The binder studied here, an antibody Fv, covers a patch of helices and loops on an archaeal LAGLIDADG homing endonuclease domain-containing protein. The patch includes a lysine-bearing loop, scattered arginines and a helix mixing acidic and aromatic side chains.

The target sequence is: MLTKLTFQGVLNLRTKKEGNGEAVIYTYKLIHLPKKDKIRFFYALKGRNGKKGILERLKIEQLGRTVLLASANKEKELDEFFAYWRCKPKKTRVKLL

The starting binder is: VH: EVQLVESGGGLVQPGGSLRLSCAASGFTFSDYDMSWVRQAPGKGLEWVSLISSSGITNYADSVKGRFIISRDNSKNTLYLQMNSLRAEDTAVYYCARIIYGMLLDVWGQGTTVTVSS VL: DIQLTQSPSFLSASVGDRVTITCRASQGSTIHVAWYQQKPGKAPKLLIYGGITLRSGVPSRFSGSGSGTEFKLTISSLQPEDFATYYCQQDENDYSFTFGQGTRLEIK

All structures and binding effects here are inferred by computation, not observed. Numbering runs sequentially along each chain rather than by an antibody scheme. Binder residues are marked heavy or light, and all others belong to the target. Each mutant is built on and compared with the baseline, the best design so far.

Is predicted binding worse or better with aspartate in place of light Ser56, which grazes target Lys76?

Result: Neither. The aspartate forms a salt bridge with Lys76 but also sits near Glu80, so attraction and repulsion may cancel.

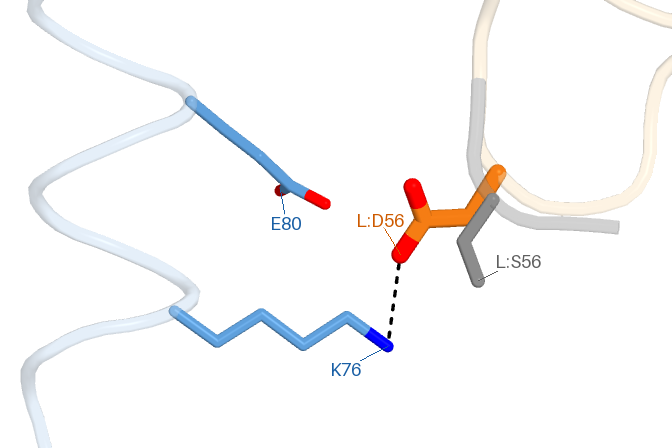
Aspartate in place of light Ser56 beside Lys76 and Glu80, with the old side chain gray, the new one orange and target residues blue. Only one of the repeated predictions is pictured each time, with dashes for its possible hydrogen bonds; the discussion ignores those that don't recur across predictions.

Light Val33 has no steady contact with the target. Is alanine in its place a good or bad idea for binding?

Result: Neither, really; predicted binding holds steady. Alanine makes no lasting contact either, which probably explains the indifference.

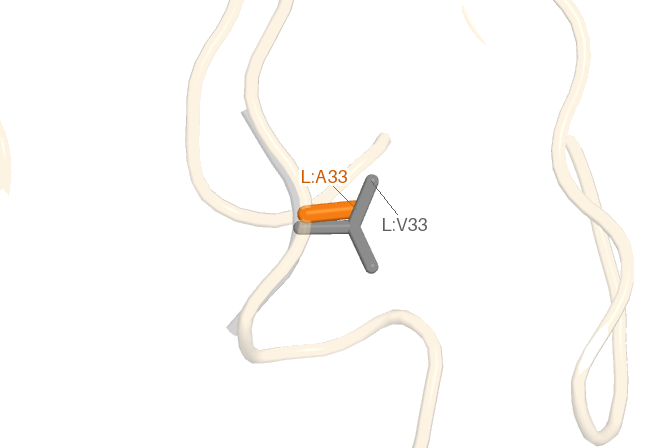
Alanine in place of light Val33, with no target residue near enough to draw.

Light Asn93 hydrogen-bonds through its backbone to target Arg40. True or false: with tryptophan in its place, the mutant is predicted to bind less tightly.

Result: True, by a wide margin. The mutant finds no reliable position on the target. A backbone bond needs no particular side chain, so the likelier trouble is that the large ring crowds the interface or reshapes CDR-L3.

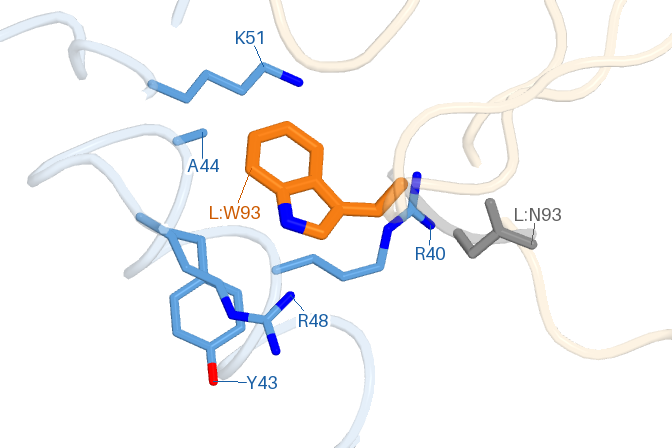
Tryptophan in place of light Asn93, with target Arg40, Tyr43, Ala44, Arg48 and Lys51.

Is predicted binding worse or better with threonine in place of heavy Ser53, which hydrogen-bonds to the backbone of target Lys52?

Result: Better, and this mutant becomes the baseline. Threonine keeps that bond, adds another to the Gly50 backbone and rests against Lys52. Its extra methyl group plausibly improves the fit while the hydroxyl goes on bonding.

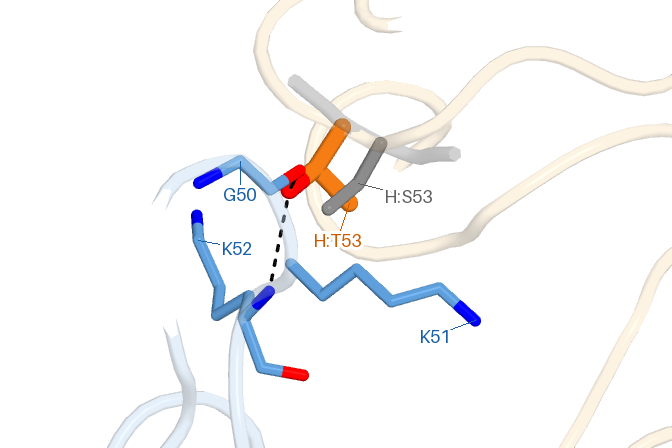
Threonine in place of heavy Ser53, with target Gly50, Lys51 and Lys52.

The backbone of light Gly50 hydrogen-bonds to target Arg86. Is serine in its place a good or bad idea?

Result: Neither; modelled affinity stays about level. Serine keeps the bond, touches Tyr84 and bonds to its backbone. However, light His32 loses hydrogen bonds to Asp37 and Arg40, perhaps offsetting the gain.

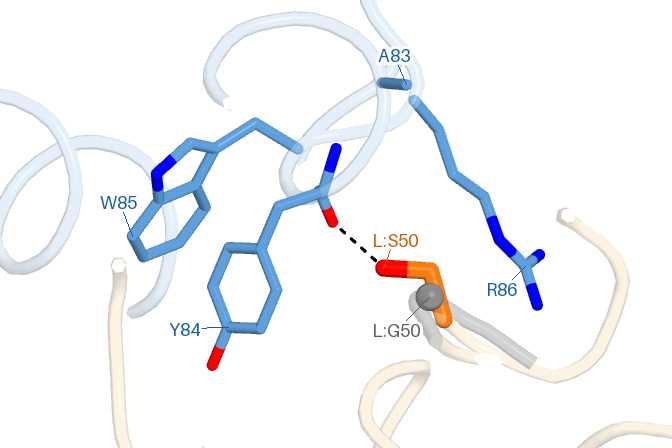
Serine in place of light Gly50, with target Ala83, Tyr84, Trp85 and Arg86.

Light Ile52 leans against target Arg86. True or false: valine in its place weakens predicted binding.

Result: False; it is roughly equal. The shorter valine hardly reaches Arg86, suggesting that this contact contributes little.

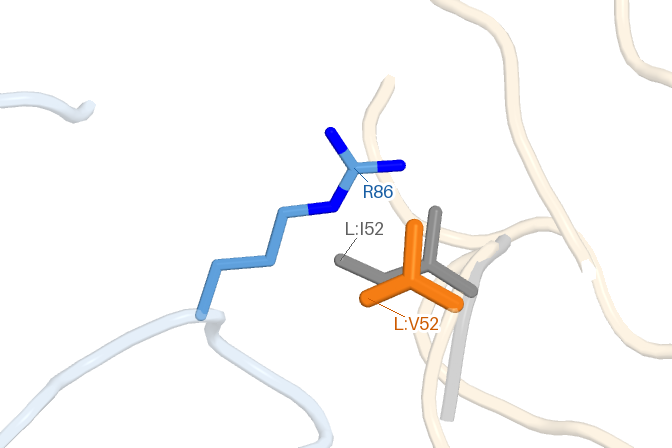
Valine in place of light Ile52, with target Arg86.

Is computed binding worse or better with glutamine in place of heavy Ile56, which lies against target Asn49?

Result: Essentially unchanged. Glutamine hydrogen-bonds to the Asn49 backbone, while heavy Ser52 gives up a bond to Gly50 and touches Lys51. This looks like an even trade.

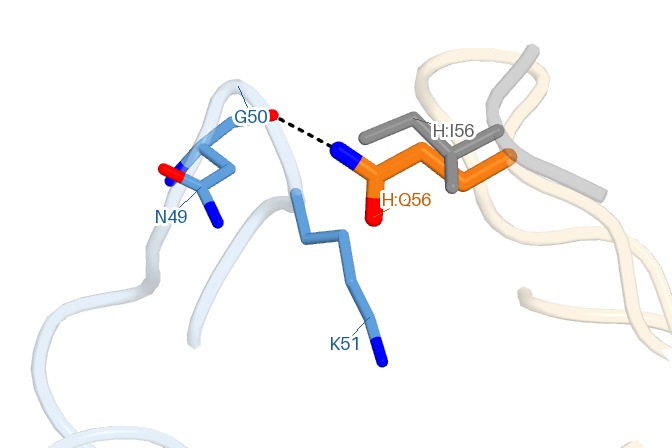
Glutamine in place of heavy Ile56, with target Asn49, Gly50 and Lys51.

Light Thr53 only brushes target Ala83. Is methionine in its place a good or bad idea?

Result: Neither, as predicted affinity hardly moves. Methionine settles against Ala83 and light Arg55 gains a salt bridge to Glu80, but hydrogen bonds elsewhere shift or vanish, which may balance the gains.

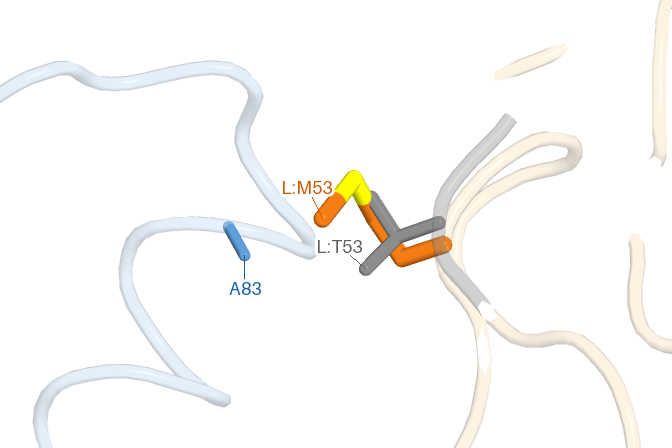
Methionine in place of light Thr53, with target Ala83.

Heavy Asp33 lies against target Lys51 and forms a salt bridge with it. True or false: tyrosine in its place loosens predicted binding.

Result: True, and severely. No dependable bound arrangement emerges. Tyrosine removes the charge facing Lys51 and adds bulk, and either could be responsible.

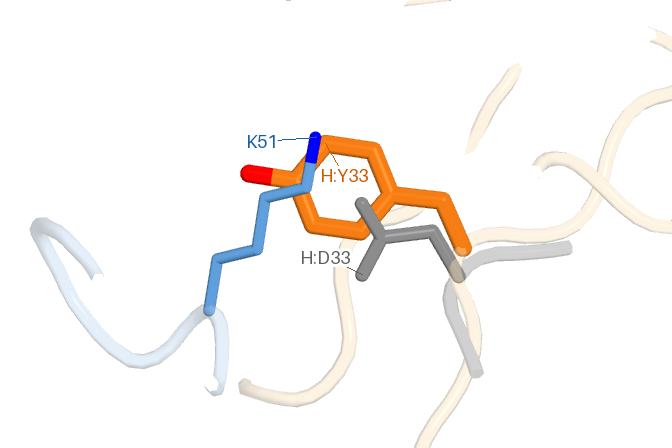
Tyrosine in place of heavy Asp33, with target Lys51.

The next mutant has glutamate in place of heavy Asp31, serine in place of light Tyr49, glutamate in place of light Asp91 and phenylalanine in place of light Glu92. The three original acids form salt bridges with target Lys52, Arg40 and Lys36, respectively, and the tyrosine covers Ala83 and Tyr84. Is predicted binding worse or better?

Result: Much worse. Heavy Glu31 pairs with Lys59 instead, light Ser49 and Glu91 scarcely touch Tyr84, and light Phe92 makes only a backbone bond to Arg40. Light Asp94 also leaves Arg40 for Arg48. Losing established charge pairs and aromatic packing probably hurts, though no single mutation can be blamed.

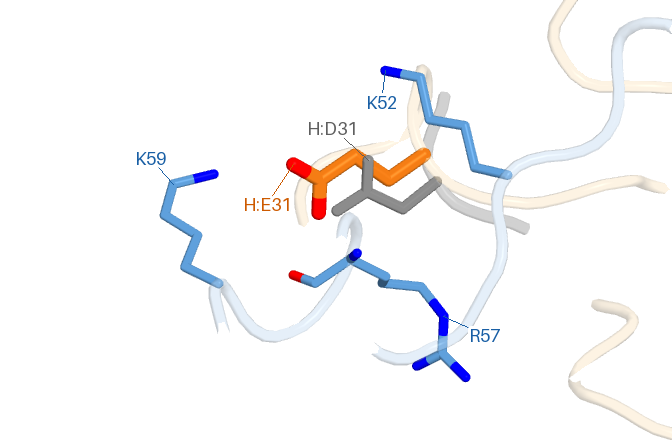
Glutamate in place of heavy Asp31, with target Lys52, Arg57 and Lys59.

Consider tryptophan in place of heavy Tyr32, valine in place of heavy Asp33, glutamate in place of light His32 and tryptophan in place of light Asp91. The tyrosine bonds to target Arg57, the aspartates pair with Lys51 and Arg40, and the histidine contacts Asp37, Arg40, Tyr84 and Trp85. Good or bad idea?

Result: Bad idea; predicted binding drops sharply, and the mutant cannot be placed with confidence. Two salt-bridging acids disappear and a new acid may end up near Asp37, but these effects cannot be separated.

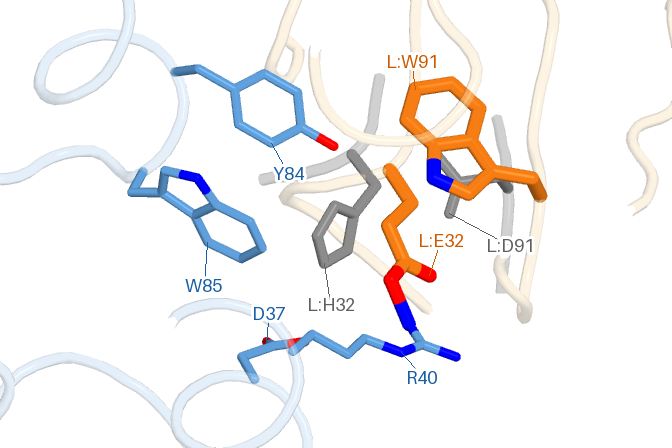
Glutamate in place of light His32 and tryptophan in place of light Asp91, with target Asp37, Arg40, Tyr84 and Trp85.

Light Thr30 hydrogen-bonds to target Arg86. True or false: isoleucine in its place lowers expected affinity.

Result: False; it stays much the same. Isoleucine makes no steady target contact, so the lost bond appears dispensable.

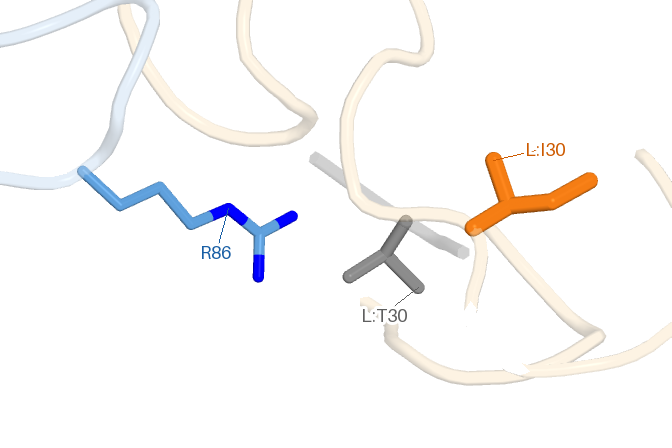
Isoleucine in place of light Thr30, with target Arg86.

Is predicted binding worse or better with tryptophan in place of light Tyr95, which rests against target Lys51?

Result: Better, so the tryptophan joins heavy Thr53 in the baseline. Its partner is still Lys51, so the contacts alone do not explain the gain. The broader ring may cover the lysine's hydrocarbon stem more fully.

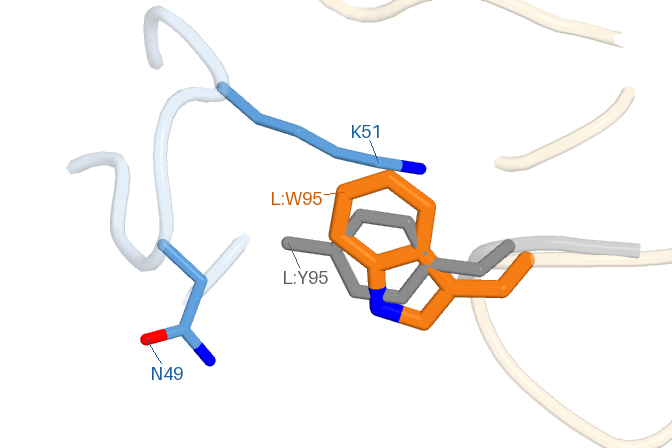
Tryptophan in place of light Tyr95, with target Asn49 and Lys51.

Now take glycine in place of heavy Asp33, phenylalanine in place of heavy Leu103, threonine in place of light Tyr49 and valine in place of light Asp94. The aspartates pair with target Lys51 and Arg40, respectively. The leucine and tyrosine both touch Tyr84, and the tyrosine also meets Glu80 and Ala83. Good or bad idea?

Result: Bad idea; modelled binding falls steeply, leaving no trustworthy complex. Every mutant lacking heavy Asp33 has fared poorly, whether its replacement is large or small. That points to the charge, although the other mutations here may contribute.

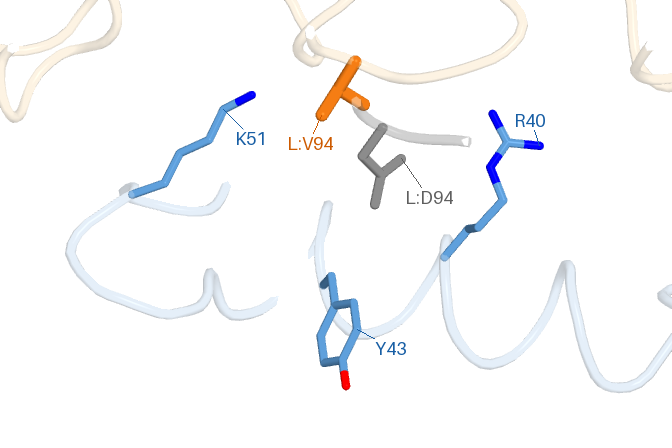
Valine in place of light Asp94, with target Arg40, Tyr43 and Lys51.

Another mutant has leucine in place of heavy Tyr32, glycine in place of heavy Ser54, serine in place of light Thr53 and glutamate in place of light Asp91. In that order, the old residues bond to target Arg57, bond to Gly50, touch Ala83, and bond to both Arg40 and Tyr84. True or false: it is predicted to bind less tightly.

Result: False; predicted binding is tighter, and all four mutations enter the baseline. Heavy Leu32 touches Arg57 without a hydrogen bond, heavy Gly54 retains the backbone bond to Gly50, and light Ser53 skims Ala83. Light Glu91 keeps both bonds and also lies against Arg40. Heavy Ile56 and Ile99 gain contacts with Gly50 and Arg57.

A closer overall fit may be the reason, but credit belongs to the set. The same glutamate appeared in a much poorer mutant, so it guarantees nothing by itself.

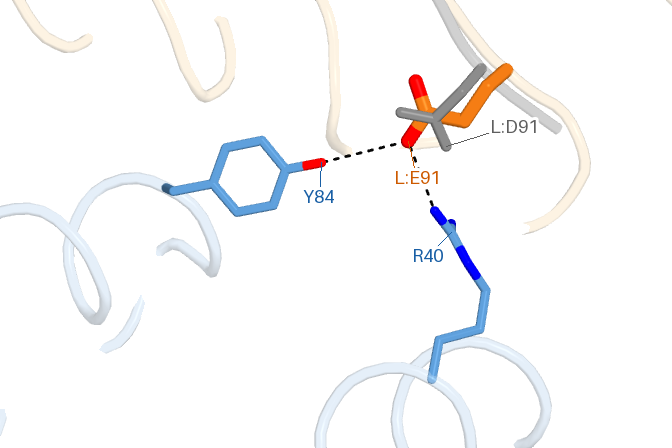
Glutamate in place of light Asp91, with target Arg40 and Tyr84.

Heavy Tyr100 nestles among target Ile54, Glu77, Glu80, Phe81 and Tyr84, hydrogen-bonding to Glu80 and, through its backbone, to Trp85. Is predicted binding worse or better with aspartate in its place?

Result: Far worse, with no credible docking. Aspartate probably leaves a hydrophobic hollow unfilled while bringing negative charge near two glutamates.

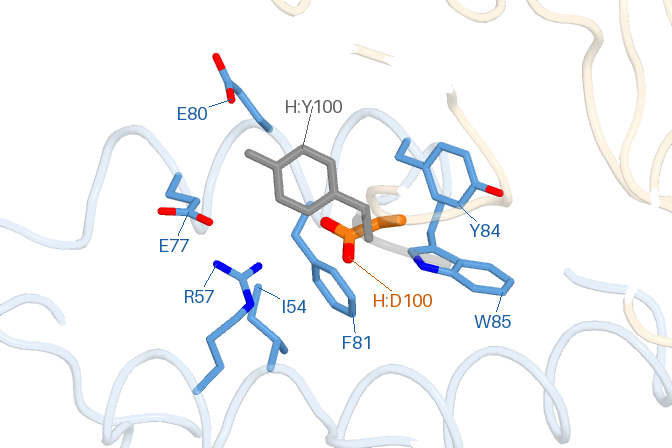
Aspartate in place of heavy Tyr100, laid onto the baseline's pose, with target Ile54, Glu77, Glu80, Phe81 and Tyr84.

Heavy Leu103 sits against target Tyr84. Is alanine in its place a good or bad idea?

Result: Bad idea; predicted affinity drops a long way. Alanine still touches Tyr84, so the contacts only partly explain the loss. Heavy Ile99 loses touch with Arg57, hinting that leucine's bulk supports CDR-H3 as well as covering the tyrosine.

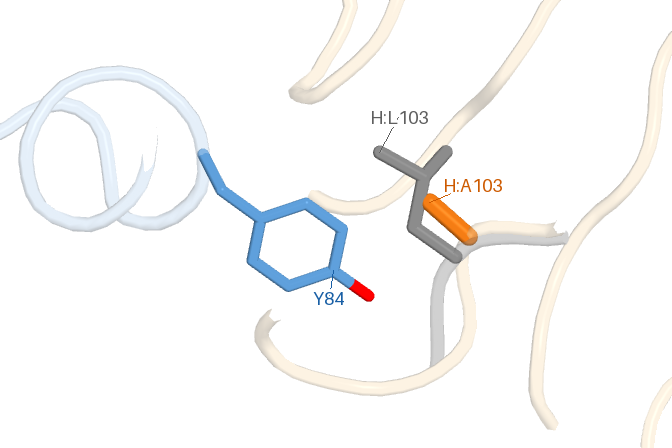
Alanine in place of heavy Leu103, with target Tyr84.

The best design overall carries heavy Leu32, Thr53 and Gly54 with light Ser53, Glu91 and Trp95. It is predicted to bind far better than the starting design, with a confidently modelled interface.

Its sequence is: VH: EVQLVESGGGLVQPGGSLRLSCAASGFTFSDLDMSWVRQAPGKGLEWVSLISTGGITNYADSVKGRFIISRDNSKNTLYLQMNSLRAEDTAVYYCARIIYGMLLDVWGQGTTVTVSS VL: DIQLTQSPSFLSASVGDRVTITCRASQGSTIHVAWYQQKPGKAPKLLIYGGISLRSGVPSRFSGSGSGTEFKLTISSLQPEDFATYYCQQEENDWSFTFGQGTRLEIK

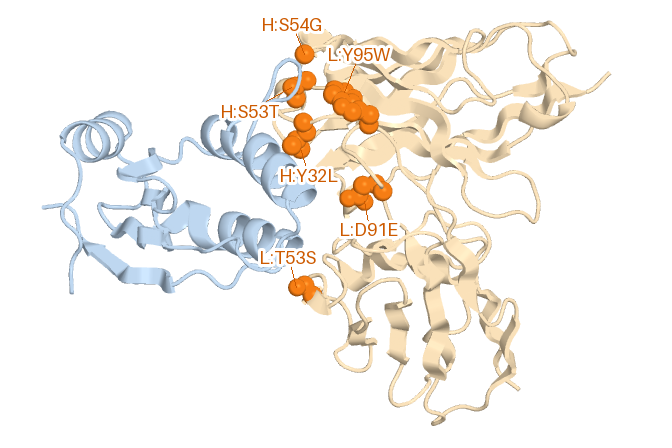
The final complex, with the target pale blue, the binder pale orange and side chains that differ from the start as orange spheres.

For this target, the predictions favor a hydrophobic core flanked by charge pairs. The core calls for an aromatic side chain at heavy 100, between target Ile54, Phe81 and Tyr84, and leucine-sized bulk at heavy 103. On the target's loop, they favor aspartate at heavy 33 and tryptophan at light 95 against Lys51, with threonine at heavy 53 bonding to the backbone. Acids at light 91 and 94 facing Arg40, aspartate at heavy 31 facing Lys52, and light His32 and Tyr49 beside Tyr84 also seem worth keeping, though they were changed only in combinations.

The predictions argue against removing the acid opposite Lys51, putting an acid at heavy 100, trimming heavy 103 to alanine or placing tryptophan at light 93. Adding or removing isolated contacts near Lys76, Ala83 and Arg86 makes little predicted difference.